# A nanobody against the mRNA interferase HigB

The starting design is a nanobody that rests its three binding loops, CDR1, CDR2 and CDR3, on helices and loops of the bacterial mRNA interferase HigB. All structures and binding effects here come from computation, not measurement.

Target sequence: MHIISQKKLRDFWTIQPKAELDLRKWYAFVRRCHWRNSADIKAVFATASFFRGNRVVFNIGGNNFRLVVKMVYQSFRVYVRFVGTHAEYDRIDAETI

Starting nanobody: EVQLVESGGGLVQAGGFLRLSCELRGSVSELDPIAWFRQAPGKEREFVAGMVLETNYAEFVKGRFTISRDNAKSTVYLQMSSLKPEDTAIYFCARARSIGNMLRPSEWDYWGRGTQVTVSS

Backbone model:
Amino acid sequence: MHIISQKKLRDFWTIQPKAELDLRKWYAFVRRCHWRNSADIKAVFATASFFRGNRVVFNIGGNNFRLVVKMVYQSFRVYVRFVGTHAEYDRIDAETI
Amino acid sequence: EVQLVESGGGLVQAGGFLRLSCELRGSVSELDPIAWFRQAPGKEREFVAGMVLETNYAEFVKGRFTISRDNAKSTVYLQMSSLKPEDTAIYFCARARSIGNMLRPSEWDYWGRGTQVTVSS
């Protein structure tokens, strides 16, 4: 997958260092994946949530952090829309952010 | 340049326990997907459990099996409990560098030779 962009992940872990290792692992792994649909993702990330508009929410660092992406399966692209704490996630709409 | 060596299979009574080991040799990263598959006589290989960043289990496991990894020993384990006769199969470990649908055997580029598990009633 082509991830757009690692900068949003780096900006978050600069202010939240507890997320860095898990986000680096997520980034490194997902770059090697070739997901064609949400079932491919669910098989690897059993705790992921799926919303309209090809939106996926990952749990990072157990239940501490949320990563919201938009999938473009046809071109193997992952657009990072949001990364934050569980509390910050509760204040956003995963379908529209 | 990857070799997977399974061990720990054997004969066990129903309700018993086994721990399978898969030694990871060669160019294997801790971020490489590792999975256990099994094959009973006359059946196709089926996914049992897998891990990379999260662990995943086939529904028929029902919390009876646990996959784990010891990076210091370069070994992946399958702890099997509450074993049933229908768990009788050859158990294979597998590795991939790139994964789409991890449930499909064709996604996996390296396989061990397998270890036999036989569960008697």
């Amino acid at each position: 997958m082509h991830i757009i962009s690692q900068k949003k992940l780096r900006d978050f872990w600069t202010i939240q260092p507890k997320a860095e290792l898990d986000l680096r692992k997520w980034y490194a792994f997902v770059r090697r994946c070739h997901w064609r649909n949400s079932a491919d993702i669910k098989a690897v990330f059993a705790t992921a949530s799926f919303f309209r508009g090809n939106r996926v929410v990952f749990n990072i660092g157990g239940n501490n952090f949320r990563l919201v992406v938009k999938m473009v399966y046809q071109s193997f692209r992952v657009y990072v829309r949001f990364v934050g704490t569980h509390a910050e996630y509760d204040r956003i709409d995963a379908e529209t952010i | 340049e990857v070799q997977l060596v399974e061990s720990g299979g054997g004969l066990v009574q129903a309700g018993g326990f086994l721990r399978l080991s898969c030694e990871l040799r060669g160019s294997v990263s801790e971020l490489d997907p590792i999975a256990w598959f099994r094959q009973a006589p006359g059946k196709e290989r089926e996914f049992v459990a897998g891990m990379v960043l999260e662990t995943n289990y086939a529904e028929f496991v029902k919390g009876r099996f646990t996959i784990s990894r010891d990076n210091a020993k370069s070994t992946v384990y399958l702890q099997m409990s509450s074993l049933k006769p229908e768990d009788t199969a050859i158990y294979f470990c597998a590795r991939a560098r790139s994964i789409g649908n991890m449930l499909r055997p064709s996604e996996w580029d390296y396989w061990g030779r397998g270890t036999q598990v036989t569960v008697s009633s």

Numbering is sequential along each chain, and residues belong to the nanobody unless marked as the target's. In CDR1, Asp32 forms a salt bridge with target Arg32. In CDR2, Leu53 lies against target Lys25, Trp26, Phe29 and Phe45, while Glu54 hydrogen-bonds to target Ala46 and Thr47. CDR3 runs past target His34 toward Ala43 and Val44. Each mutant is compared with the parent sequence, meaning the best design so far.

## CDR3 along the target's Arg32 to Val44

Does mutating isoleucine 99 to serine gain or lose affinity? It gains predicted affinity, and this mutant becomes the parent sequence. Ser99 keeps the backbone hydrogen bond with target His34 but gives up isoleucine's packing on target Phe29. Ser98 settles against target Arg32, while it and Gly100 lose their bonds to target His34. These exchanges do not obviously explain the gain, though a smaller side chain may let the loop sit more comfortably.

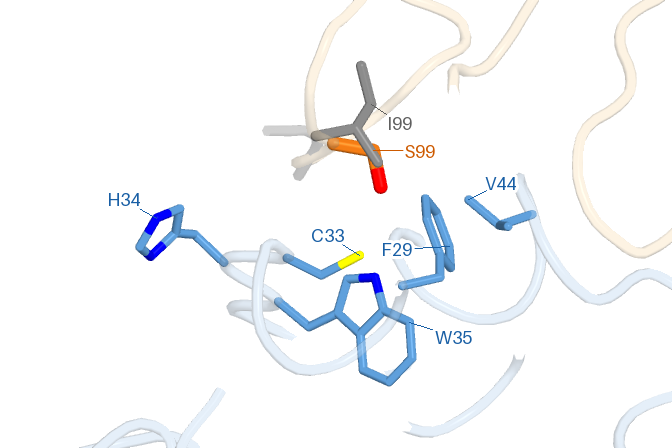
Isoleucine 99 to serine near target Phe29 and His34, with the old side chain gray, the new one orange and target residues blue. Dashes in these pictures mark polar contacts in a single prediction; a bond that most other predictions lack is treated as absent in the text.

Is methionine 102 to alanine a help, a hindrance or neither? A major hindrance to predicted binding. Met102 packs on target Val44, and the mutant has no reliable docked position. Alanine offers less hydrophobic surface, but that may matter only in this particular parent.

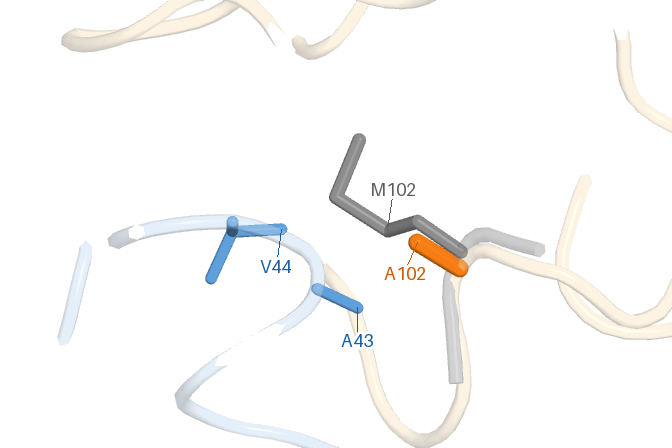
Methionine 102 to alanine beside target Ala43 and Val44.

Does asparagine 101 to arginine strengthen the nanobody's hold? No, predicted binding gets much weaker. Asn101 only grazes target Asp40 and Ala43. Arginine might seem a natural partner for that aspartate, yet no convincing complex emerges, perhaps because the long side chain does not fit this turn.

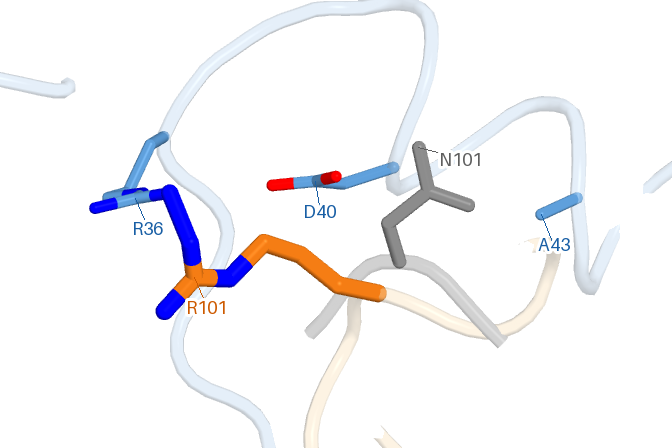
Asparagine 101 to arginine near target Arg36, Asp40 and Ala43.

Where does serine 98 to tryptophan stand relative to the parent sequence? Far behind in predicted binding. Ser98 sits against target Arg32, and with tryptophan the nanobody's placement becomes uncertain. A large, rigid ring probably lacks room here.

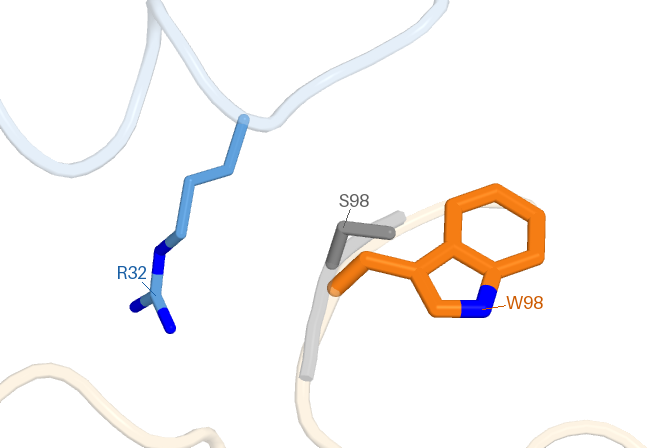
Serine 98 to tryptophan beside target Arg32.

## CDR1 and CDR3 on the target's helices

What happens to affinity with serine 29 to aspartate, proline 33 to isoleucine, methionine 102 to alanine and leucine 103 to lysine together? Predicted affinity increases, and all four mutations pass into the parent sequence. Asp29 forms a salt bridge with target Arg32 where serine had no steady partner, and Ile33 packs on target Phe29 as proline did. Ala102 only brushes target Ala43 and Val44, and Lys103 loses leucine's faint touch on target Ala43. Leu31 and Asn56 gain packing on target Ala28 and Val44, respectively.

The salt bridge is a plausible contributor, but no mutation can claim the credit alone. Notice that Ala102, damaging earlier, is tolerated in this company.

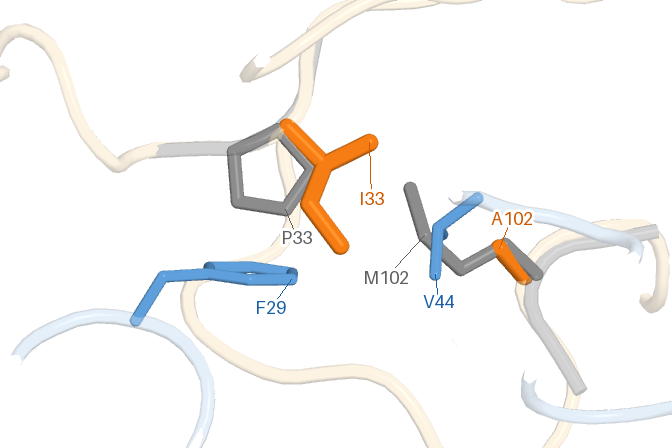
Proline 33 to isoleucine and methionine 102 to alanine, with target Phe29 and Val44.

Does changing alanine 102 back to methionine gain or lose affinity? Neither; predicted affinity is about the same, and alanine stays. Methionine turns a glancing contact into packing on target Ala43, to no clear benefit. The need for a long side chain here apparently depends on the surrounding sequence.

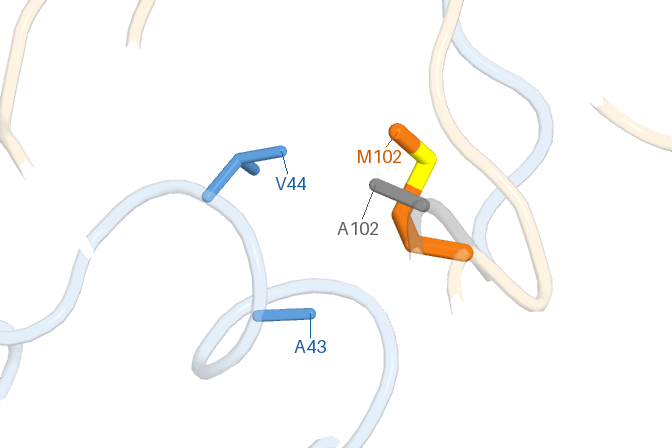
Alanine 102 to methionine beside target Ala43 and Val44.

What is your verdict on combining glutamate 30 to threonine, threonine 55 to serine, serine 98 to threonine and serine 99 to arginine? A severe hindrance to predicted binding, leaving no dependable pose. Threonine cannot replace Glu30's salt bridge with target Lys25, and Arg99 may crowd the backbone bond with target His34. Ser98's packing on target Arg32 and Thr55's light touch on target Ala46 are also at stake, so the blame cannot be assigned.

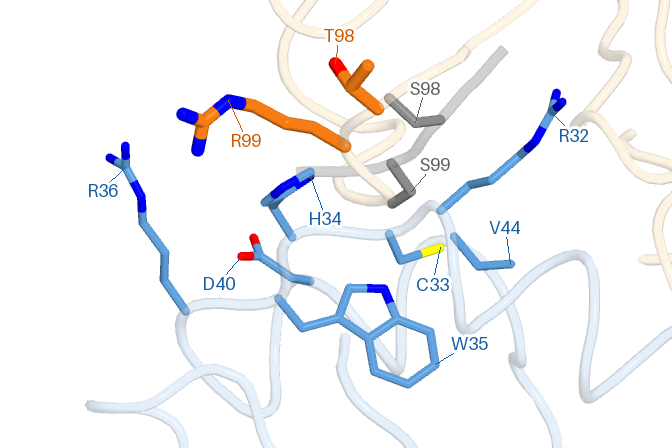
Serine 99 to arginine and serine 98 to threonine near target Arg32, His34 and Trp35.

Does serine 98 to glutamine tighten the hold on the target? No, predicted binding stays roughly where it was, and serine remains. Both residues pack on target Arg32. The position seems to accept a longer, flexible side chain, even though it rejects tryptophan.

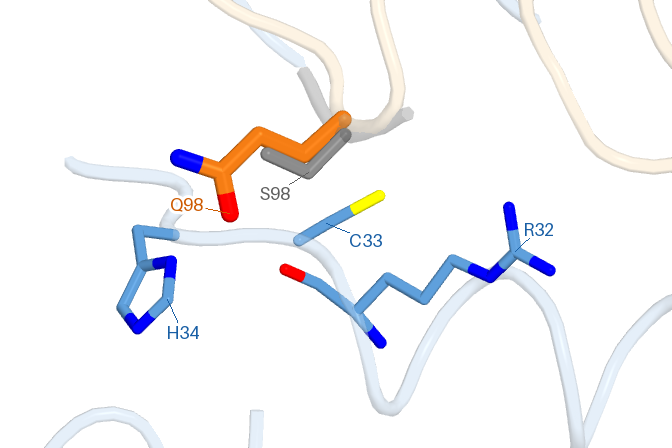
Serine 98 to glutamine beside target Arg32, Cys33 and His34.

Where does changing lysine 103 back to leucine place the nanobody? Ahead in predicted binding, so leucine returns to the parent sequence. Lysine has no steady contact, whereas leucine packs on target Ala43 and Val44, and the backbones of Asn101 and Ala102 gain hydrogen bonds to target Asp40. This nonpolar patch probably suits a hydrocarbon side chain better than a charged one. A winning combination can evidently carry an unhelpful mutation.

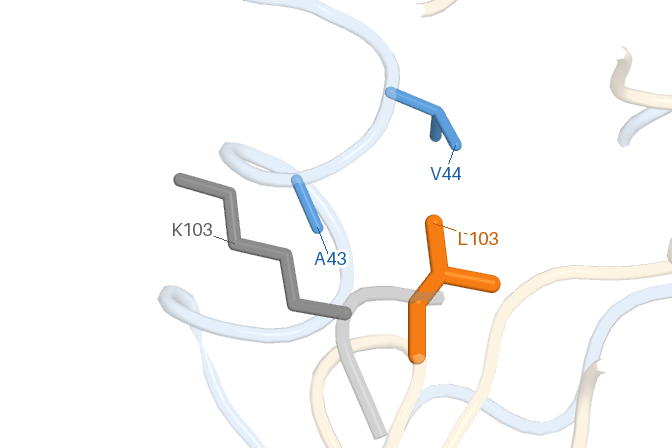
Lysine 103 to leucine beside target Ala43 and Val44.

## Around the target's Arg32 and His34

How does arginine 97 to tryptophan affect affinity? Predicted affinity falls sharply, and the mutant finds no trustworthy position. Arg97 places its positive charge near target Arg32, which looks unfavorable, but it also hydrogen-bonds to that residue through its backbone. Tryptophan removes the repulsion, yet its bulk may disturb the loop.

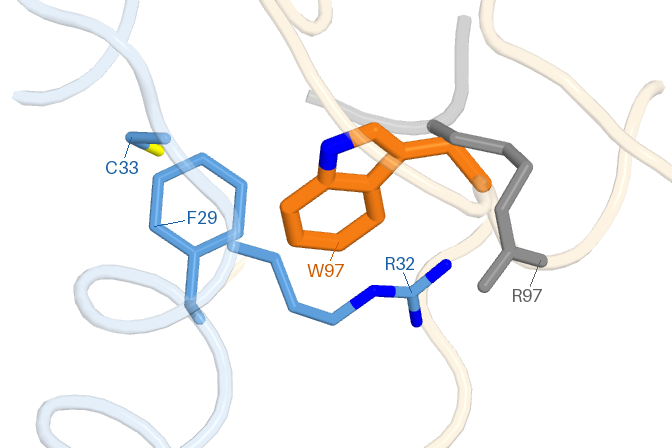
Arginine 97 to tryptophan near target Phe29, Arg32 and Cys33.

Does the serine 99 to methionine mutant gain or lose affinity? It loses a great deal of predicted affinity. In this parent, Ser99 hydrogen-bonds to target His34, Trp35 and Asp40 and packs on target Val44; methionine keeps only the backbone bond with target His34. Gly100 and Glu107 gain bonds to that histidine, and Asn56 packs on target Ala43. However, Asn101 and Ala102 let go of target Asp40, and Leu103 leaves target Ala43. The larger side chain seems to shift the loop.

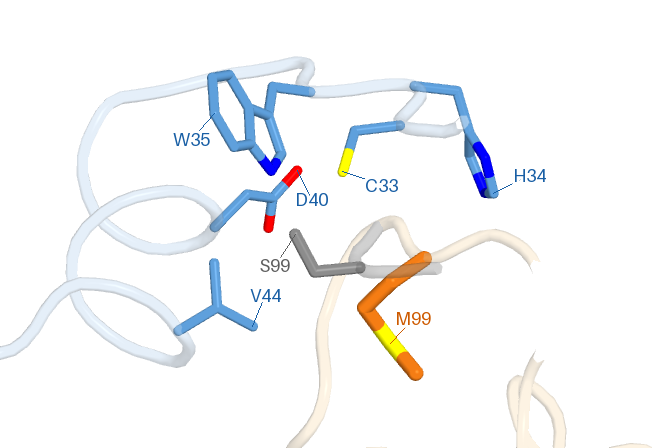
Serine 99 to methionine among target His34, Trp35, Asp40 and Val44.

Do leucine 31 to isoleucine, aspartate 32 to valine, glycine 100 to alanine and alanine 102 to lysine together help or hinder? They greatly hinder predicted binding, and no credible complex forms. Valine cannot make Asp32's salt bridge with target Arg32, and isoleucine reshapes a side chain lying on target Lys25, Ala28 and Phe29. Gly100, which skims target His34 and Asp40, loses flexibility, while Lys102 brings charge to a spot that packs on target Ala39. Any of these could contribute.

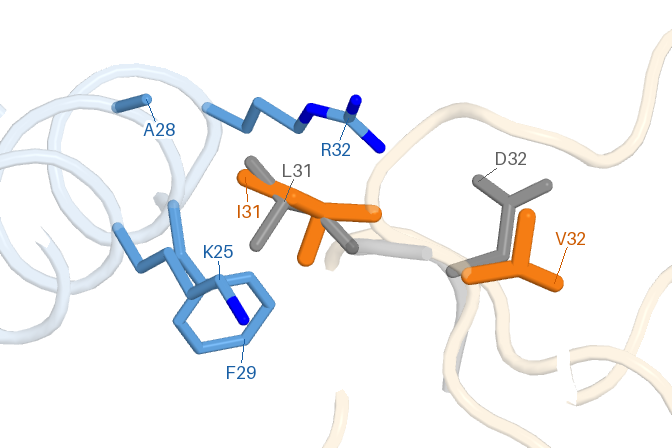
Leucine 31 to isoleucine and aspartate 32 to valine, overlaid on the parent's pose near target Lys25, Ala28, Phe29 and Arg32.

Is binding strengthened by glutamate 54 to valine, serine 99 to aspartate, glycine 100 to leucine and asparagine 101 to serine? No, it is predicted to be far weaker, with no well-defined pose. Valine cannot reproduce Glu54's side-chain hydrogen bonds to target Ala46 and Thr47. Asp99 would put negative charge near target Asp40, Leu100 adds bulk, and Ser101 may not reach target Arg36 as asparagine does here. Their separate effects are unknown.

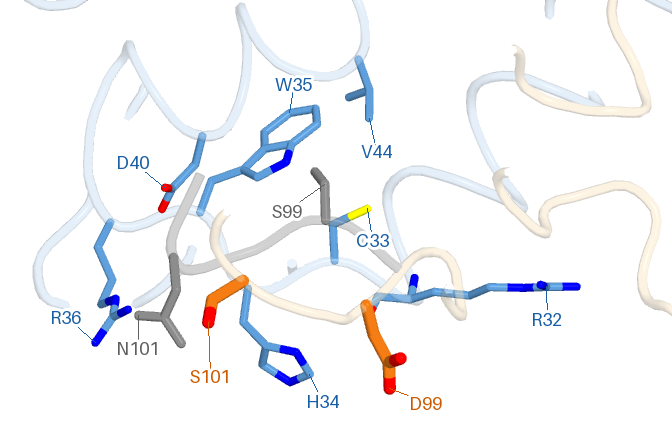
Serine 99 to aspartate and asparagine 101 to serine, overlaid on the parent's pose near target His34, Arg36 and Asp40.

## CDR3 and its neighboring loops

Where does tryptophan 108 to tyrosine stand against the parent sequence? Ahead in predicted binding, and Tyr108 is carried forward. Neither residue touches the target steadily. Ser99 even loses its contacts with target Trp35 and Val44, and Asn101 its backbone bond to target Asp40. The contacts do not explain the gain; an indirect effect on loop shape is possible.

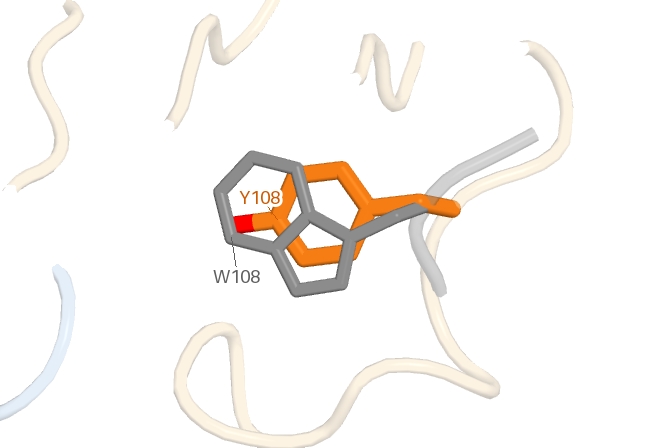
Tryptophan 108 to tyrosine, with no target residue close enough to be drawn.

What do leucine 31 to alanine, serine 99 to leucine, glycine 100 to asparagine and asparagine 101 to glycine do to affinity? Together they lower predicted affinity steeply. Ala31 keeps its packing on target Ala28 and backbone bond to target Arg32, but no longer packs on target Lys25 or Arg32. Leu99 trades target His34 for Trp35 and Val44, Asn100 takes up the histidine, and Gly101 barely meets the target. Glu30 and Arg97 gain contacts, but Leu53 leaves target Phe29 and Asn56 loses contacts with target Ala43 and Ala46. The new contacts apparently cannot make up for those lost.

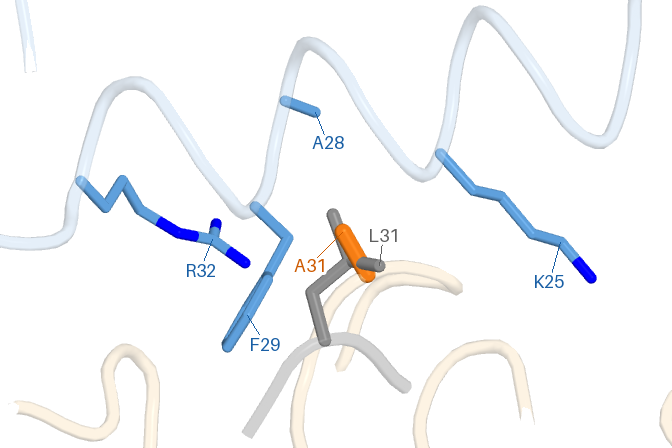
Leucine 31 to alanine beside target Lys25, Ala28, Phe29 and Arg32.

Does asparagine 101 to serine, on its own, gain or lose affinity? It loses predicted affinity. Asparagine lightly touches target Ala39, Asp40 and Ala43, while serine reaches only Asp40, and Ser99 regains its bond to target Trp35. Such small differences say little, but with arginine also unfavorable, asparagine's size may suit this turn.

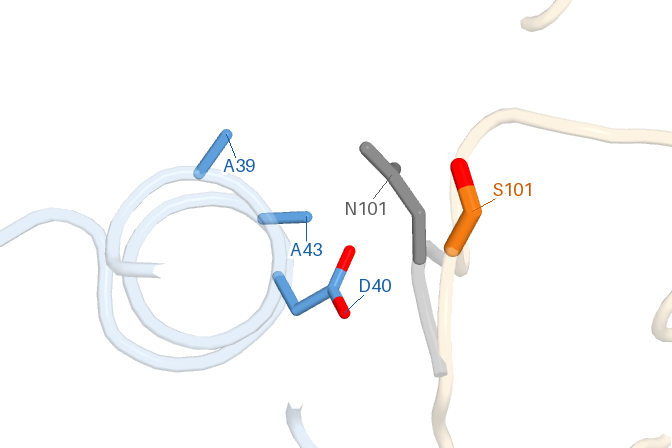
Asparagine 101 to serine near target Ala39, Asp40 and Ala43.

## CDR2 and the target's aromatic patch

Would you call leucine 31 to isoleucine, leucine 53 to methionine, glutamate 54 to aspartate and serine 99 to glutamate a help or a hindrance? The set is a major hindrance to predicted binding, and docking becomes unreliable. Ile31 and Met53 alter the shapes resting on the target's Lys25 helix, and the shorter Asp54 may fall short of target Ala46 and Thr47. Glu99 adds size and charge beside target His34. Conservative swaps are not necessarily safe, although Glu99 could be responsible by itself.

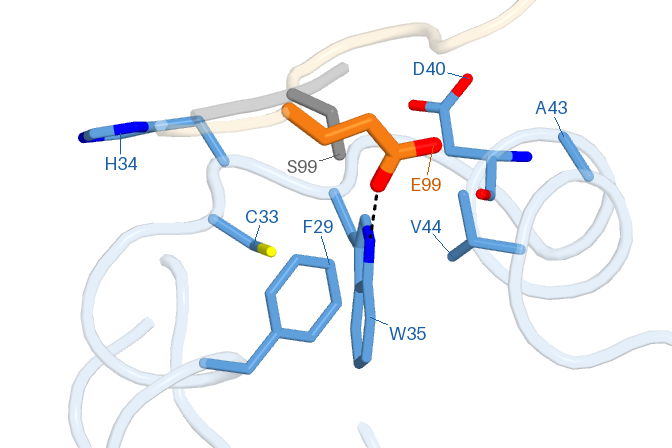
Serine 99 to glutamate near target His34, Trp35 and Asp40.

Do leucine 31 to isoleucine, leucine 53 to arginine, glutamate 54 to aspartate and asparagine 101 to arginine strengthen the hold? No, predicted binding is much weaker, again without a settled pose. Ile31 and Asp54 carry the same risks as before, and Arg53 brings positive charge to a site lined by target Lys25, Trp26, Phe29 and Phe45. Arg101 was already damaging alone in an earlier parent, so the others cannot be judged separately.

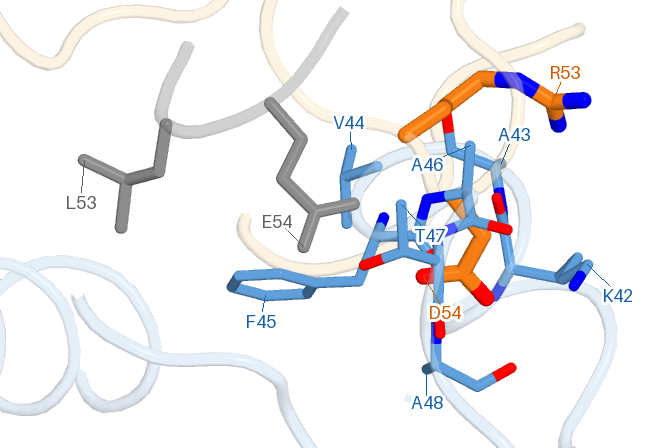
Glutamate 54 to aspartate and leucine 53 to arginine, overlaid on the parent's pose near target Phe45, Ala46 and Thr47.

Where does leucine 53 to tyrosine leave the nanobody? Behind the parent sequence in predicted binding. Tyrosine keeps the packing on target Lys25, Trp26 and Phe45, adds target Ile60 and hydrogen-bonds to the backbone of target Asp22, while Val52 gains target Val44. However, Tyr53 leaves target Phe29, Glu30 loses its salt bridge with target Lys25, and Leu31 its backbone bond to target Arg32. The larger ring may fit at CDR1's expense.

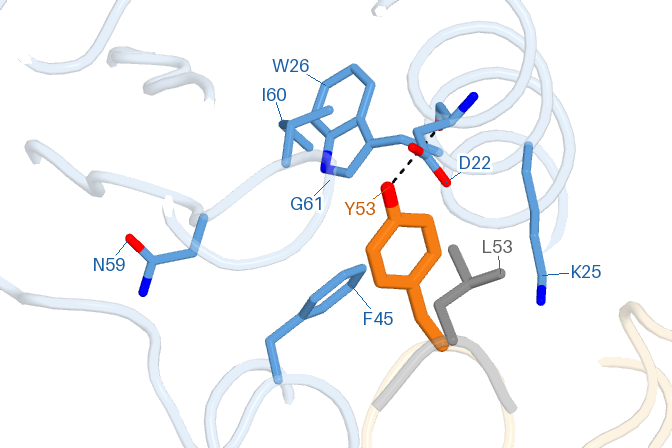
Leucine 53 to tyrosine among target Asp22, Lys25, Trp26, Phe45 and Ile60.

## What HigB asks of a binder

The best design overall is the Tyr108 mutant, which also differs from the start by Asp29, Ile33, Ser99 and Ala102. Its predicted binding is far better than the starting design's, and its interface is modelled with confidence.

Its sequence: EVQLVESGGGLVQAGGFLRLSCELRGSVDELDIIAWFRQAPGKEREFVAGMVLETNYAEFVKGRFTISRDNAKSTVYLQMSSLKPEDTAIYFCARARSSGNALRPSEYDYWGRGTQVTVSS

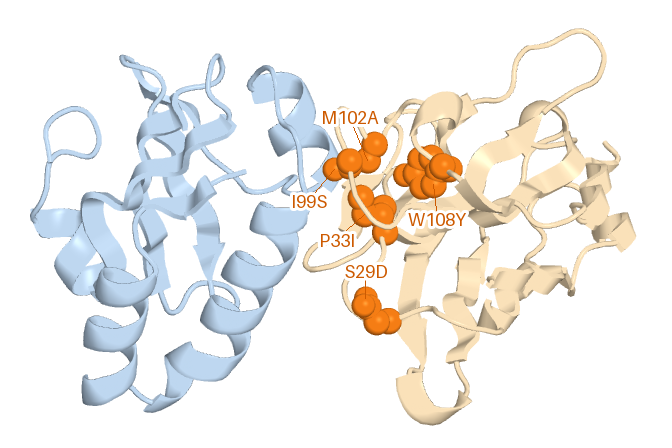
The whole final complex, with the target pale blue, the nanobody pale orange and side chains that differ from the start as orange spheres.

The predictions favor a hydrophobic center flanked by acidic residues. Leu31, Ile33, Val52 and Leu53 cover the target's surface around Phe29, with leucine preferred to tyrosine at 53. Asp29 and Asp32 pair with target Arg32, Glu30 pairs with target Lys25, and Glu54 hydrogen-bonds to target Ala46 and Thr47. Most of these were changed only in groups, so their individual worth is inferred.

In CDR3, the predictions favor a small serine at 99, whose backbone bonds to target His34, asparagine at 101 and a nonpolar leucine at 103 against target Ala43. Tyrosine is preferred at 108, away from the target. Position 98 accepts serine or glutamine, and 102 accepts alanine or methionine depending on its surroundings. The predictions argue against tryptophan at 97 or 98, larger side chains at 99, arginine or serine at 101, lysine at 103, and new contacts that displace those already holding the loops in place.